# Computed Mutations in a Minibinder against an ATP Synthase Delta/Epsilon N-Terminal Domain

The target is the ATP synthase F1 complex delta/epsilon subunit N-terminal domain-containing protein from unclassified Candidatus Bipolaricaulota.

Target sequence: MDVRLIAADREVFSGEAKALYARGVEGWFGILPGHAPAAFALEDAPLRVVTDSGERTFQVKAGVVHVRRDGVVILADEVSQGA

Starting design, a 65-residue minibinder: MEYLFHRLALAALRIEKSQGKSDEEIRDFGEILLEVAAALGVSQERVRQMLDAVLKGEDYEVPPN

Predicted complex (target, then binder):
Amino acid sequence: MDVRLIAADREVFSGEAKALYARGVEGWFGILPGHAPAAFALEDAPLRVVTDSGERTFQVKAGVVHVRRDGVVILADEVSQGA
Amino acid sequence: MEYLFHRLALAALRIEKSQGKSDEEIRDFGEILLEVAAALGVSQERVRQMLDAVLKGEDYEVPPN
Repeated sequence: MDVRLIAADREVFSGEAKALYARGVEGWFGILPGHAPAAFALEDAPLRVVTDSGERTFQVKAGVVHVRRDGVVILADEVSQGA
Repeated sequence: MEYLFHRLALAALRIEKSQGKSDEEIRDFGEILLEVAAALGVSQERVRQMLDAVLKGEDYEVPPN
């Protein structure tokens, strides 16, 4: 599935992913290919993007995840990579 | 949530424009943002207004609520 992570100042990630794990207001959730369309409000927490080449972890603050059948768009106020 | 979302939507549209995306690509992204606004229960009209402004290269200020 295609994933786009867009911070207020830049697009931080764009690529294919096998899975996305994030924390919403009701707890941790995961998005896999074929996930039904949905929108989630994000907590300040790690967001994990699993790709064929490995896992990327981003620290996100205040945002939304929008799941479409053809991809996922994530908008976040601040994003930093876990290093 | 509404003010935060509208700020992020405007920023994302500006990022798309700055990346050299075509007007069609930017409009397609705008449709995604309209879907998000509907799902969140926030103003879609402001999303349409900011999309129009970004496509025209005009300034837009998100109204505080």

The structures and the binding outcomes below all come from computation; none of them has been measured.

## Helix 2 over the A39–A41 strand and R68

The first mutant carries L40F. Binder L40 sits on helix 2 and packs against V64 of the target. With phenylalanine in its place, predicted binding is stronger, and the mutant becomes the best design so far. F40 keeps the contact with target V64 and adds target A39, F40 and A41. A close approach between binder E16 and target E11, both negative, also disappears. The likely reason is size: the larger aromatic ring covers more of this nonpolar patch.

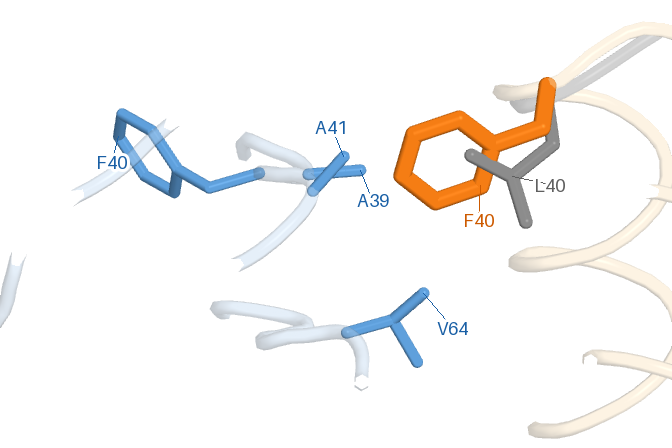
Close-up of L40F with target residues A39, F40, A41 and V64; the old side chain is gray, the new one orange and the target blue. Only one of the repeated predictions is pictured each time, with dashes for its possible hydrogen bonds; some don't hold up in repeat predictions, and the text doesn't count them.

The next mutant, built on F40, carries I32E. Binder I32 is also on helix 2, where its greasy side chain lies against target R68. The mutation is predicted to be helpful, and E32 is carried forward. The new glutamate forms a salt bridge with target R68 and a hydrogen bond with target H66, and it also packs against H66, R68 and V73. A negative side chain probably suits the positive arginine better than a purely nonpolar one does.

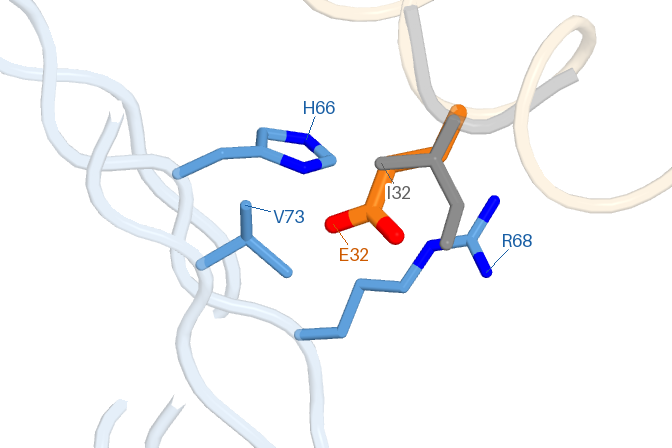
Close-up of I32E with target residues H66, R68 and V73.

## Helix 1 beside E11, and helix 2 over H66

Two mutations on helix 1 come together in the next mutant, A9I and Q19R. Binder A9 makes only a marginal contact with target L75, while Q19 hydrogen-bonds to target E11. The pair is a much poorer predicted binder, so A9 and Q19 stay. R19 does gain a salt bridge with target E11, but it also brings its positive charge close to target R4. I9 touches L75 no more than alanine did, and binder M1 loses its packing on target V64. Repulsion from R4 may contribute, but the two mutations were not separated, so neither can be blamed alone.

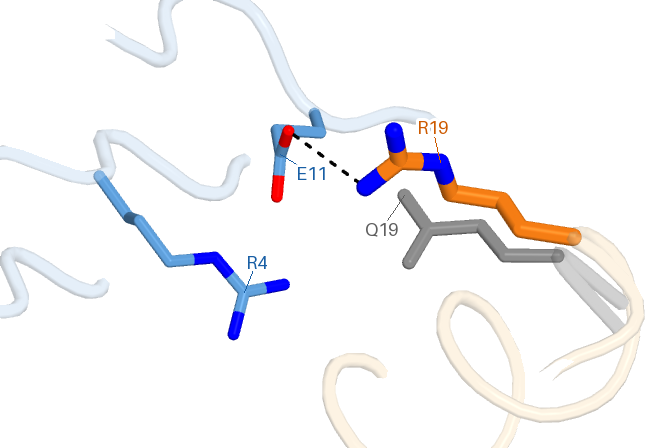
Close-up of Q19R with target residues R4 and E11.

V36I is a small change on helix 2, adding one carbon to a side chain that packs against target H66. Predicted affinity rises, and I36 joins F40 and E32 in the best design so far. The listed contact is the same as before, packing on H66. The gain may come from the slightly larger nonpolar surface, though the contacts themselves do not show it.

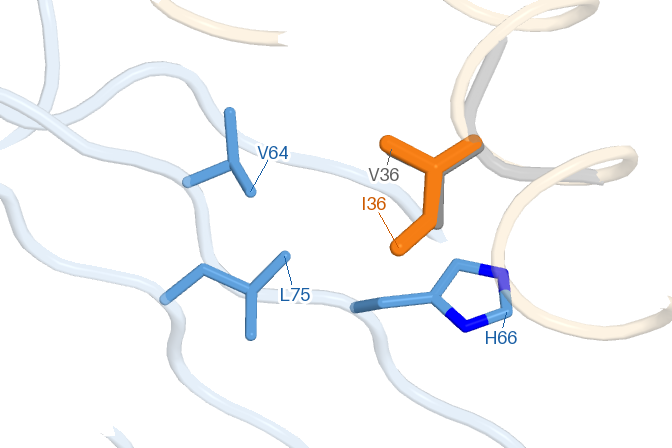
Close-up of V36I with target residues V64, H66 and L75.

## The loop near R4 and the length of helix 2

K21E reverses a charge in the loop between helices 1 and 2. Binder K21 lies close to target R4, positive beside positive, with no favorable contact of its own. The mutant's predicted binding is weaker, and K21 is kept. E21 settles into no lasting contact with the target, so the swap removes a like-charge approach without putting a salt bridge in its place. The contacts do not explain why the prediction gets worse.

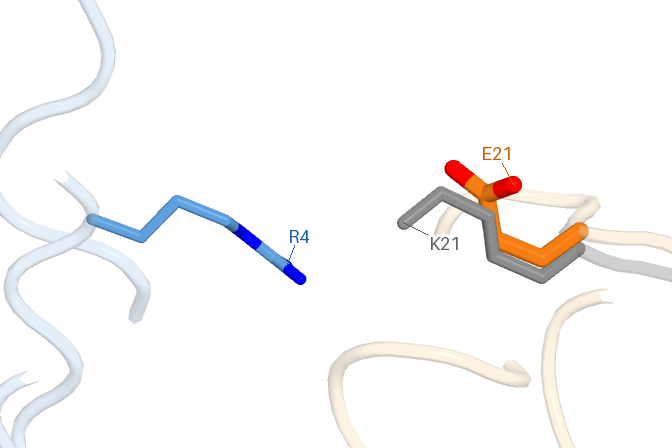
Close-up of K21E with target residue R4.

In the next mutant, F29N replaces an aromatic residue on helix 2 with a small polar one. Binder F29 packs against target I6. Predicted affinity falls sharply, and F29 remains. The model no longer places this mutant reliably on the target, so new contacts for N29 cannot be read. The loss is consistent with I6 needing a nonpolar partner, which asparagine is too polar to be.

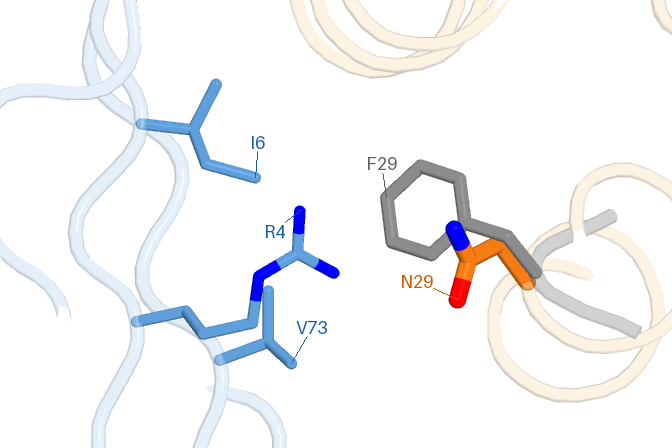
Close-up of F29N with target residues I6, V73 and R4.

E35P falls further along helix 2. Binder E35 makes a salt bridge with target R68 and packs against target H66. The mutation is predicted to be very harmful, and E35 stays. Here too the model gives no dependable placement. Proline carries no charge to pair with R68 and is a poor fit inside a helix, so either the lost salt bridge or a disturbed helix could be responsible.

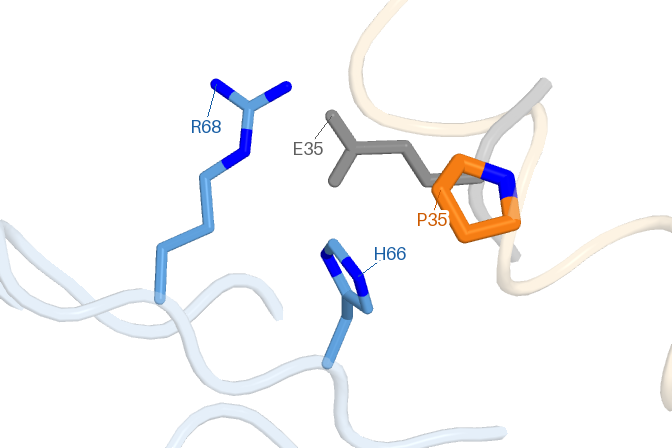
Close-up of E35P, with the mutant laid onto the earlier design's pose, and target residues H66 and R68.

F40Y returns to a position already changed once, adding a hydroxyl group to the ring. Binder F40 packs against target A39, F40, A41 and V64. The tyrosine mutant is a poorer predicted binder, and phenylalanine is retained. Y40 keeps its packing on A39, A41 and V64, and its side chain gains hydrogen bonds to the backbone of target F40 and A41, but packing on the target's F40 side is lost. The added polarity may cost more in this nonpolar patch than the new hydrogen bonds return.

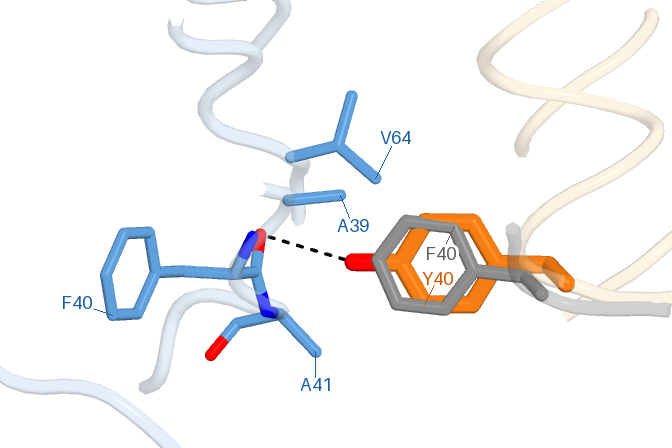
Close-up of F40Y with target residues A39, F40, A41 and V64.

## Helix 1 by D9 and by L75

The next mutant pairs S18R, near the end of helix 1, with A39S on helix 2. Binder S18 has no lasting contact with the target, and binder A39 only grazes the target residue that shares its name and number. Predicted affinity is essentially unchanged, so the best design so far keeps both original residues. R18 reaches the target, where its side chain hydrogen-bonds to the backbone of D9, while S39 touches target A39 as lightly as alanine did. The new hydrogen bond brings no net benefit in this pairing, and the separate effects remain unknown.

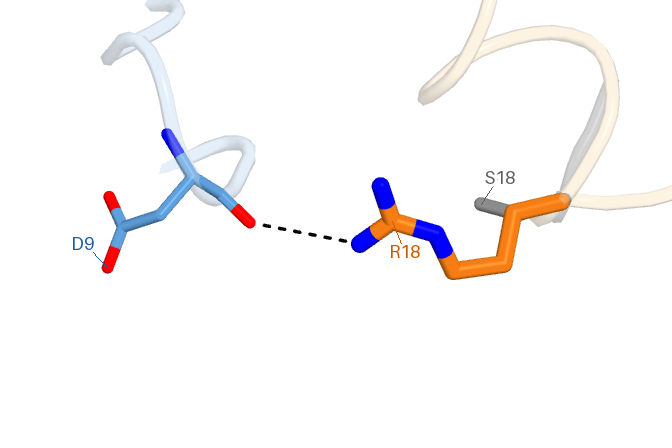
Close-up of S18R with target residue D9.

L8F and L33I are tried together. Binder L8, on helix 1, packs against target L75, A76 and D77; binder L33, on helix 2, makes a faint contact with L75. Predicted binding is far weaker, and both leucines stay. F8 spreads over more of the target, adding A62, G63 and V64 to the original three residues. Meanwhile M1 loses its packing on V64, L4 loses A62 and D77, and I33 no longer touches L75. The bulkier ring may be crowding out its neighbors M1 and L4, although L33I could also play a part.

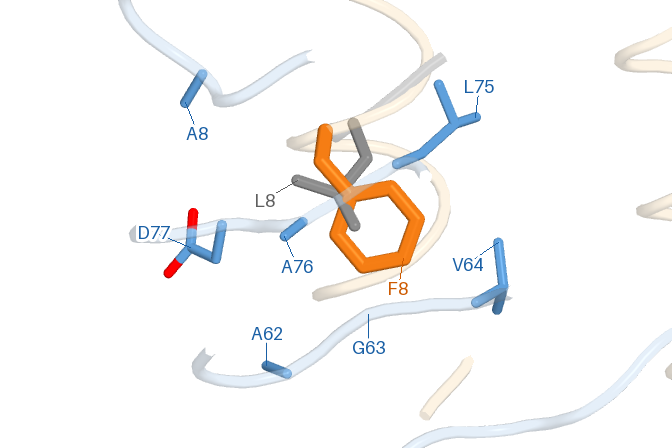
Close-up of L8F with target residues A8, A62, G63, V64, L75, A76 and D77.

## H66, R4 and L75 from the binder's side

I36L exchanges one nonpolar side chain for another of the same size. Binder I36 packs against target H66. The mutation is predicted to be harmless but no improvement, and isoleucine is kept. L36 still packs against H66, though the model no longer shows binder L4 against D77 or the salt bridge between binder E35 and target R68. At equal size and polarity, the branching of the side chain seems to matter little here.

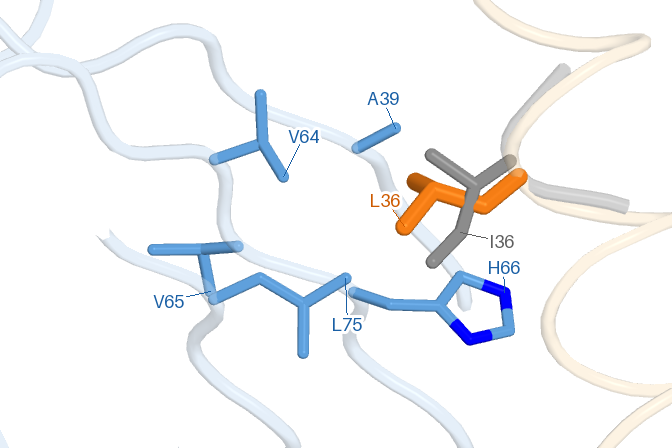
Close-up of I36L with target residues A39, V64, V65, H66 and L75.

K21E appears again, now with E45D on helix 3. Binder K21 is still near target R4, and E45 has no lasting contact with the target. Predicted affinity is lower, so neither mutation is adopted. E21 and D45 both lack a steady partner on the target, and the hydrogen bond from binder Q19 to target E11 is gone. That missing bond may contribute, but it does not account for K21E alone, which was also predicted to be weaker.

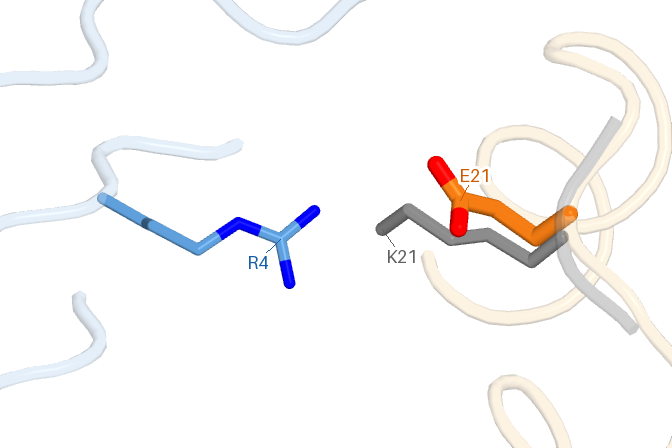
Close-up of K21E, from the mutant that also carries E45D, with target residue R4.

L33M puts a longer, flexible nonpolar side chain where binder L33 just reaches target L75. Predicted binding stays about level, and L33 is retained. M33 does pack properly against L75, so the contact improves without a matching gain in the prediction. One nonpolar side chain probably does much the same work as the other at this spot.

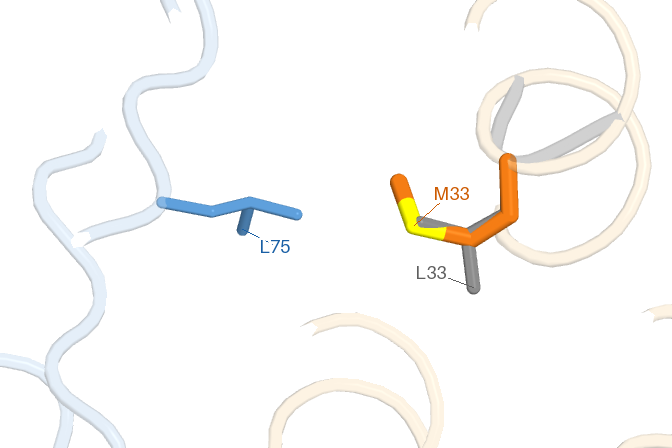
Close-up of L33M with target residue L75.

## The helix 1 face, helix 3 and the turn after helix 2

S18R returns, this time with R46V on helix 3. In the best design so far, neither S18 nor R46 has a lasting contact with the target. Together the two mutations make a better predicted binder, and both are carried forward. The side chain of R18 again hydrogen-bonds to the backbone of target D9, while V46 stays clear of the target. Since S18R with A39S brought no change, the hydrogen bond alone is not a sufficient explanation, and the contacts do not reveal what V46 contributes.

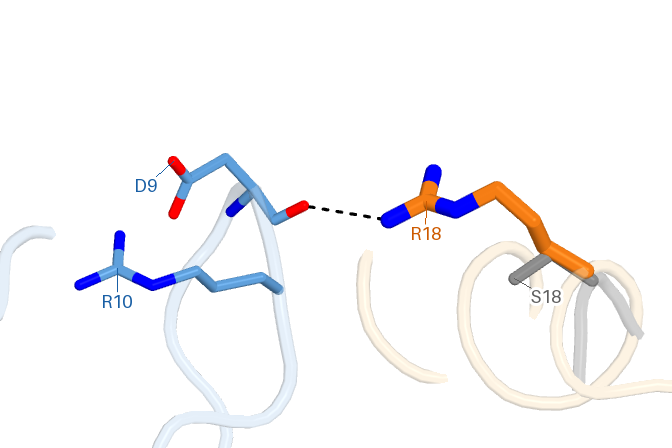
Close-up of S18R, from the mutant that also carries R46V, with target residues D9 and R10.

L8K tests a charged side chain at a position that packs against target L75, A76 and D77. The mutation is predicted to be harmful, and L8 stays. K8 gains a salt bridge with D77 and a side-chain hydrogen bond to the backbone of A62, and it still packs on A62, L75 and A76. As in the mutant with L8F, however, M1 loses V64 and L4 loses A62 and D77. The new polar contacts seem not to repay the lost nonpolar packing around them.

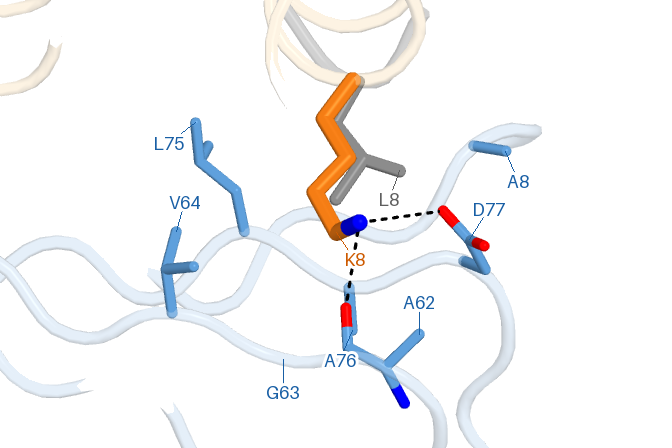
Close-up of L8K with target residues A8, A62, G63, V64, L75, A76 and D77.

F5L and E31M come together next. Binder F5, on helix 1, lightly touches target V64 and L75, and binder E31, on helix 2, barely meets target R68. Predicted affinity hardly moves, and the original pair remains. L5 now packs against V64, while M31 has no lasting contact. Both original contacts were slight, which may be why so little changes.

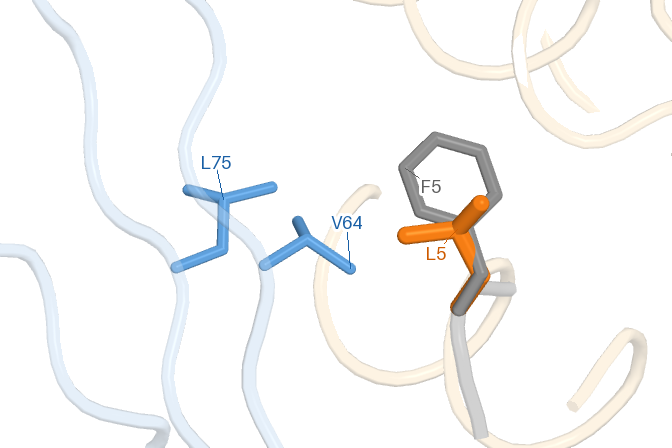
Close-up of F5L with target residues V64 and L75.

G41N lies in the loop that follows helix 2, where binder G41 has no lasting contact with the target. The mutant is predicted to bind about as well as before, and glycine is kept. N41 finds no target partner either, which fits the flat result.

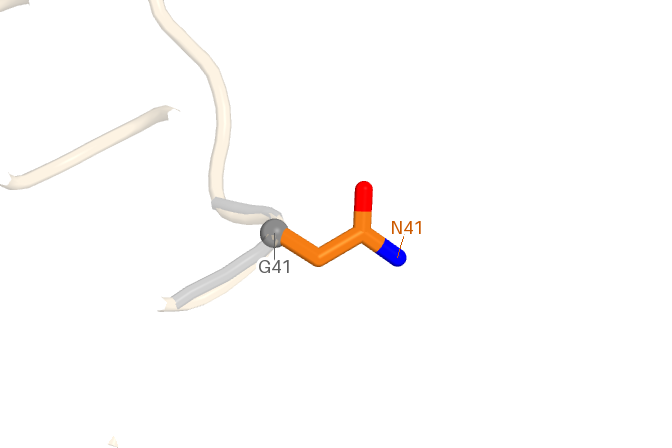
Close-up of G41N, with no target residue close enough to be drawn.

## The whole complex

The overall best is the mutant that brought in S18R and R46V, on top of L40F, I32E and V36I. Its predicted binding is far stronger than the starting design's, and the model places it confidently.

Final design: MEYLFHRLALAALRIEKRQGKSDEEIRDFGEELLEIAAAFGVSQEVVRQMLDAVLKGEDYEVPPN

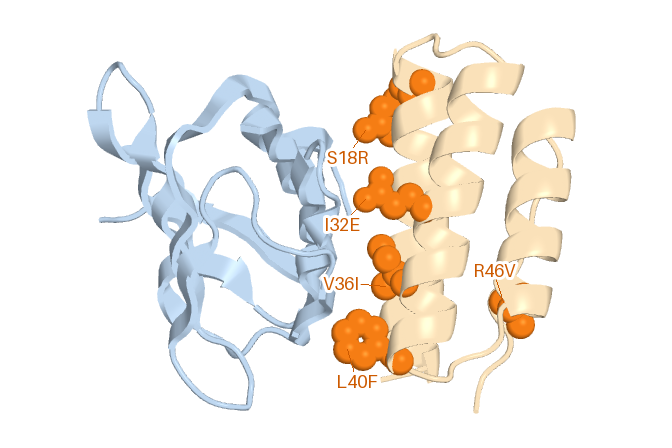
The whole final complex, with the target in pale blue, the binder in pale orange and the side chains that differ from the starting design as orange spheres.

## What this target wants from a binder

The predictions favor a helix 2 that is nonpolar at both ends of its contact surface and negative in between. At position 40, a phenylalanine suits target A39, F40, A41 and V64; leucine is predicted to be weaker, and so is tyrosine despite its extra hydrogen bonds. At position 29, an aromatic residue against target I6 and V73 is favored, and asparagine should be avoided. Position 36 does best with a nonpolar side chain larger than valine, either isoleucine or leucine, against H66.

Target R68 calls for negative charge. Glutamate at 32 is favored over isoleucine, and glutamate at 35 should not give way to proline.

On helix 1, leucine at position 8 is the best choice tried against target L75, A76 and D77. Lysine is predicted to be weaker there, and phenylalanine fared badly in a mutant that also changed L33. Both replacements cost M1 and L4 their contacts, so this corner seems to work as a unit. R7, which pairs with D77, and E16, which pairs with R4, were never varied, but their opposite charges suit the target.

Some advice is less certain. Lysine at 21 is favored over glutamate for reasons the contacts do not show. Arginine at 18 is reasonable, but its predicted benefit appears only alongside R46V. Arginine at 19 is best avoided near R4, though it was tried only with A9I. Positions 33 and 41 tolerate the single mutations tried, methionine and asparagine, and offer little predicted gain.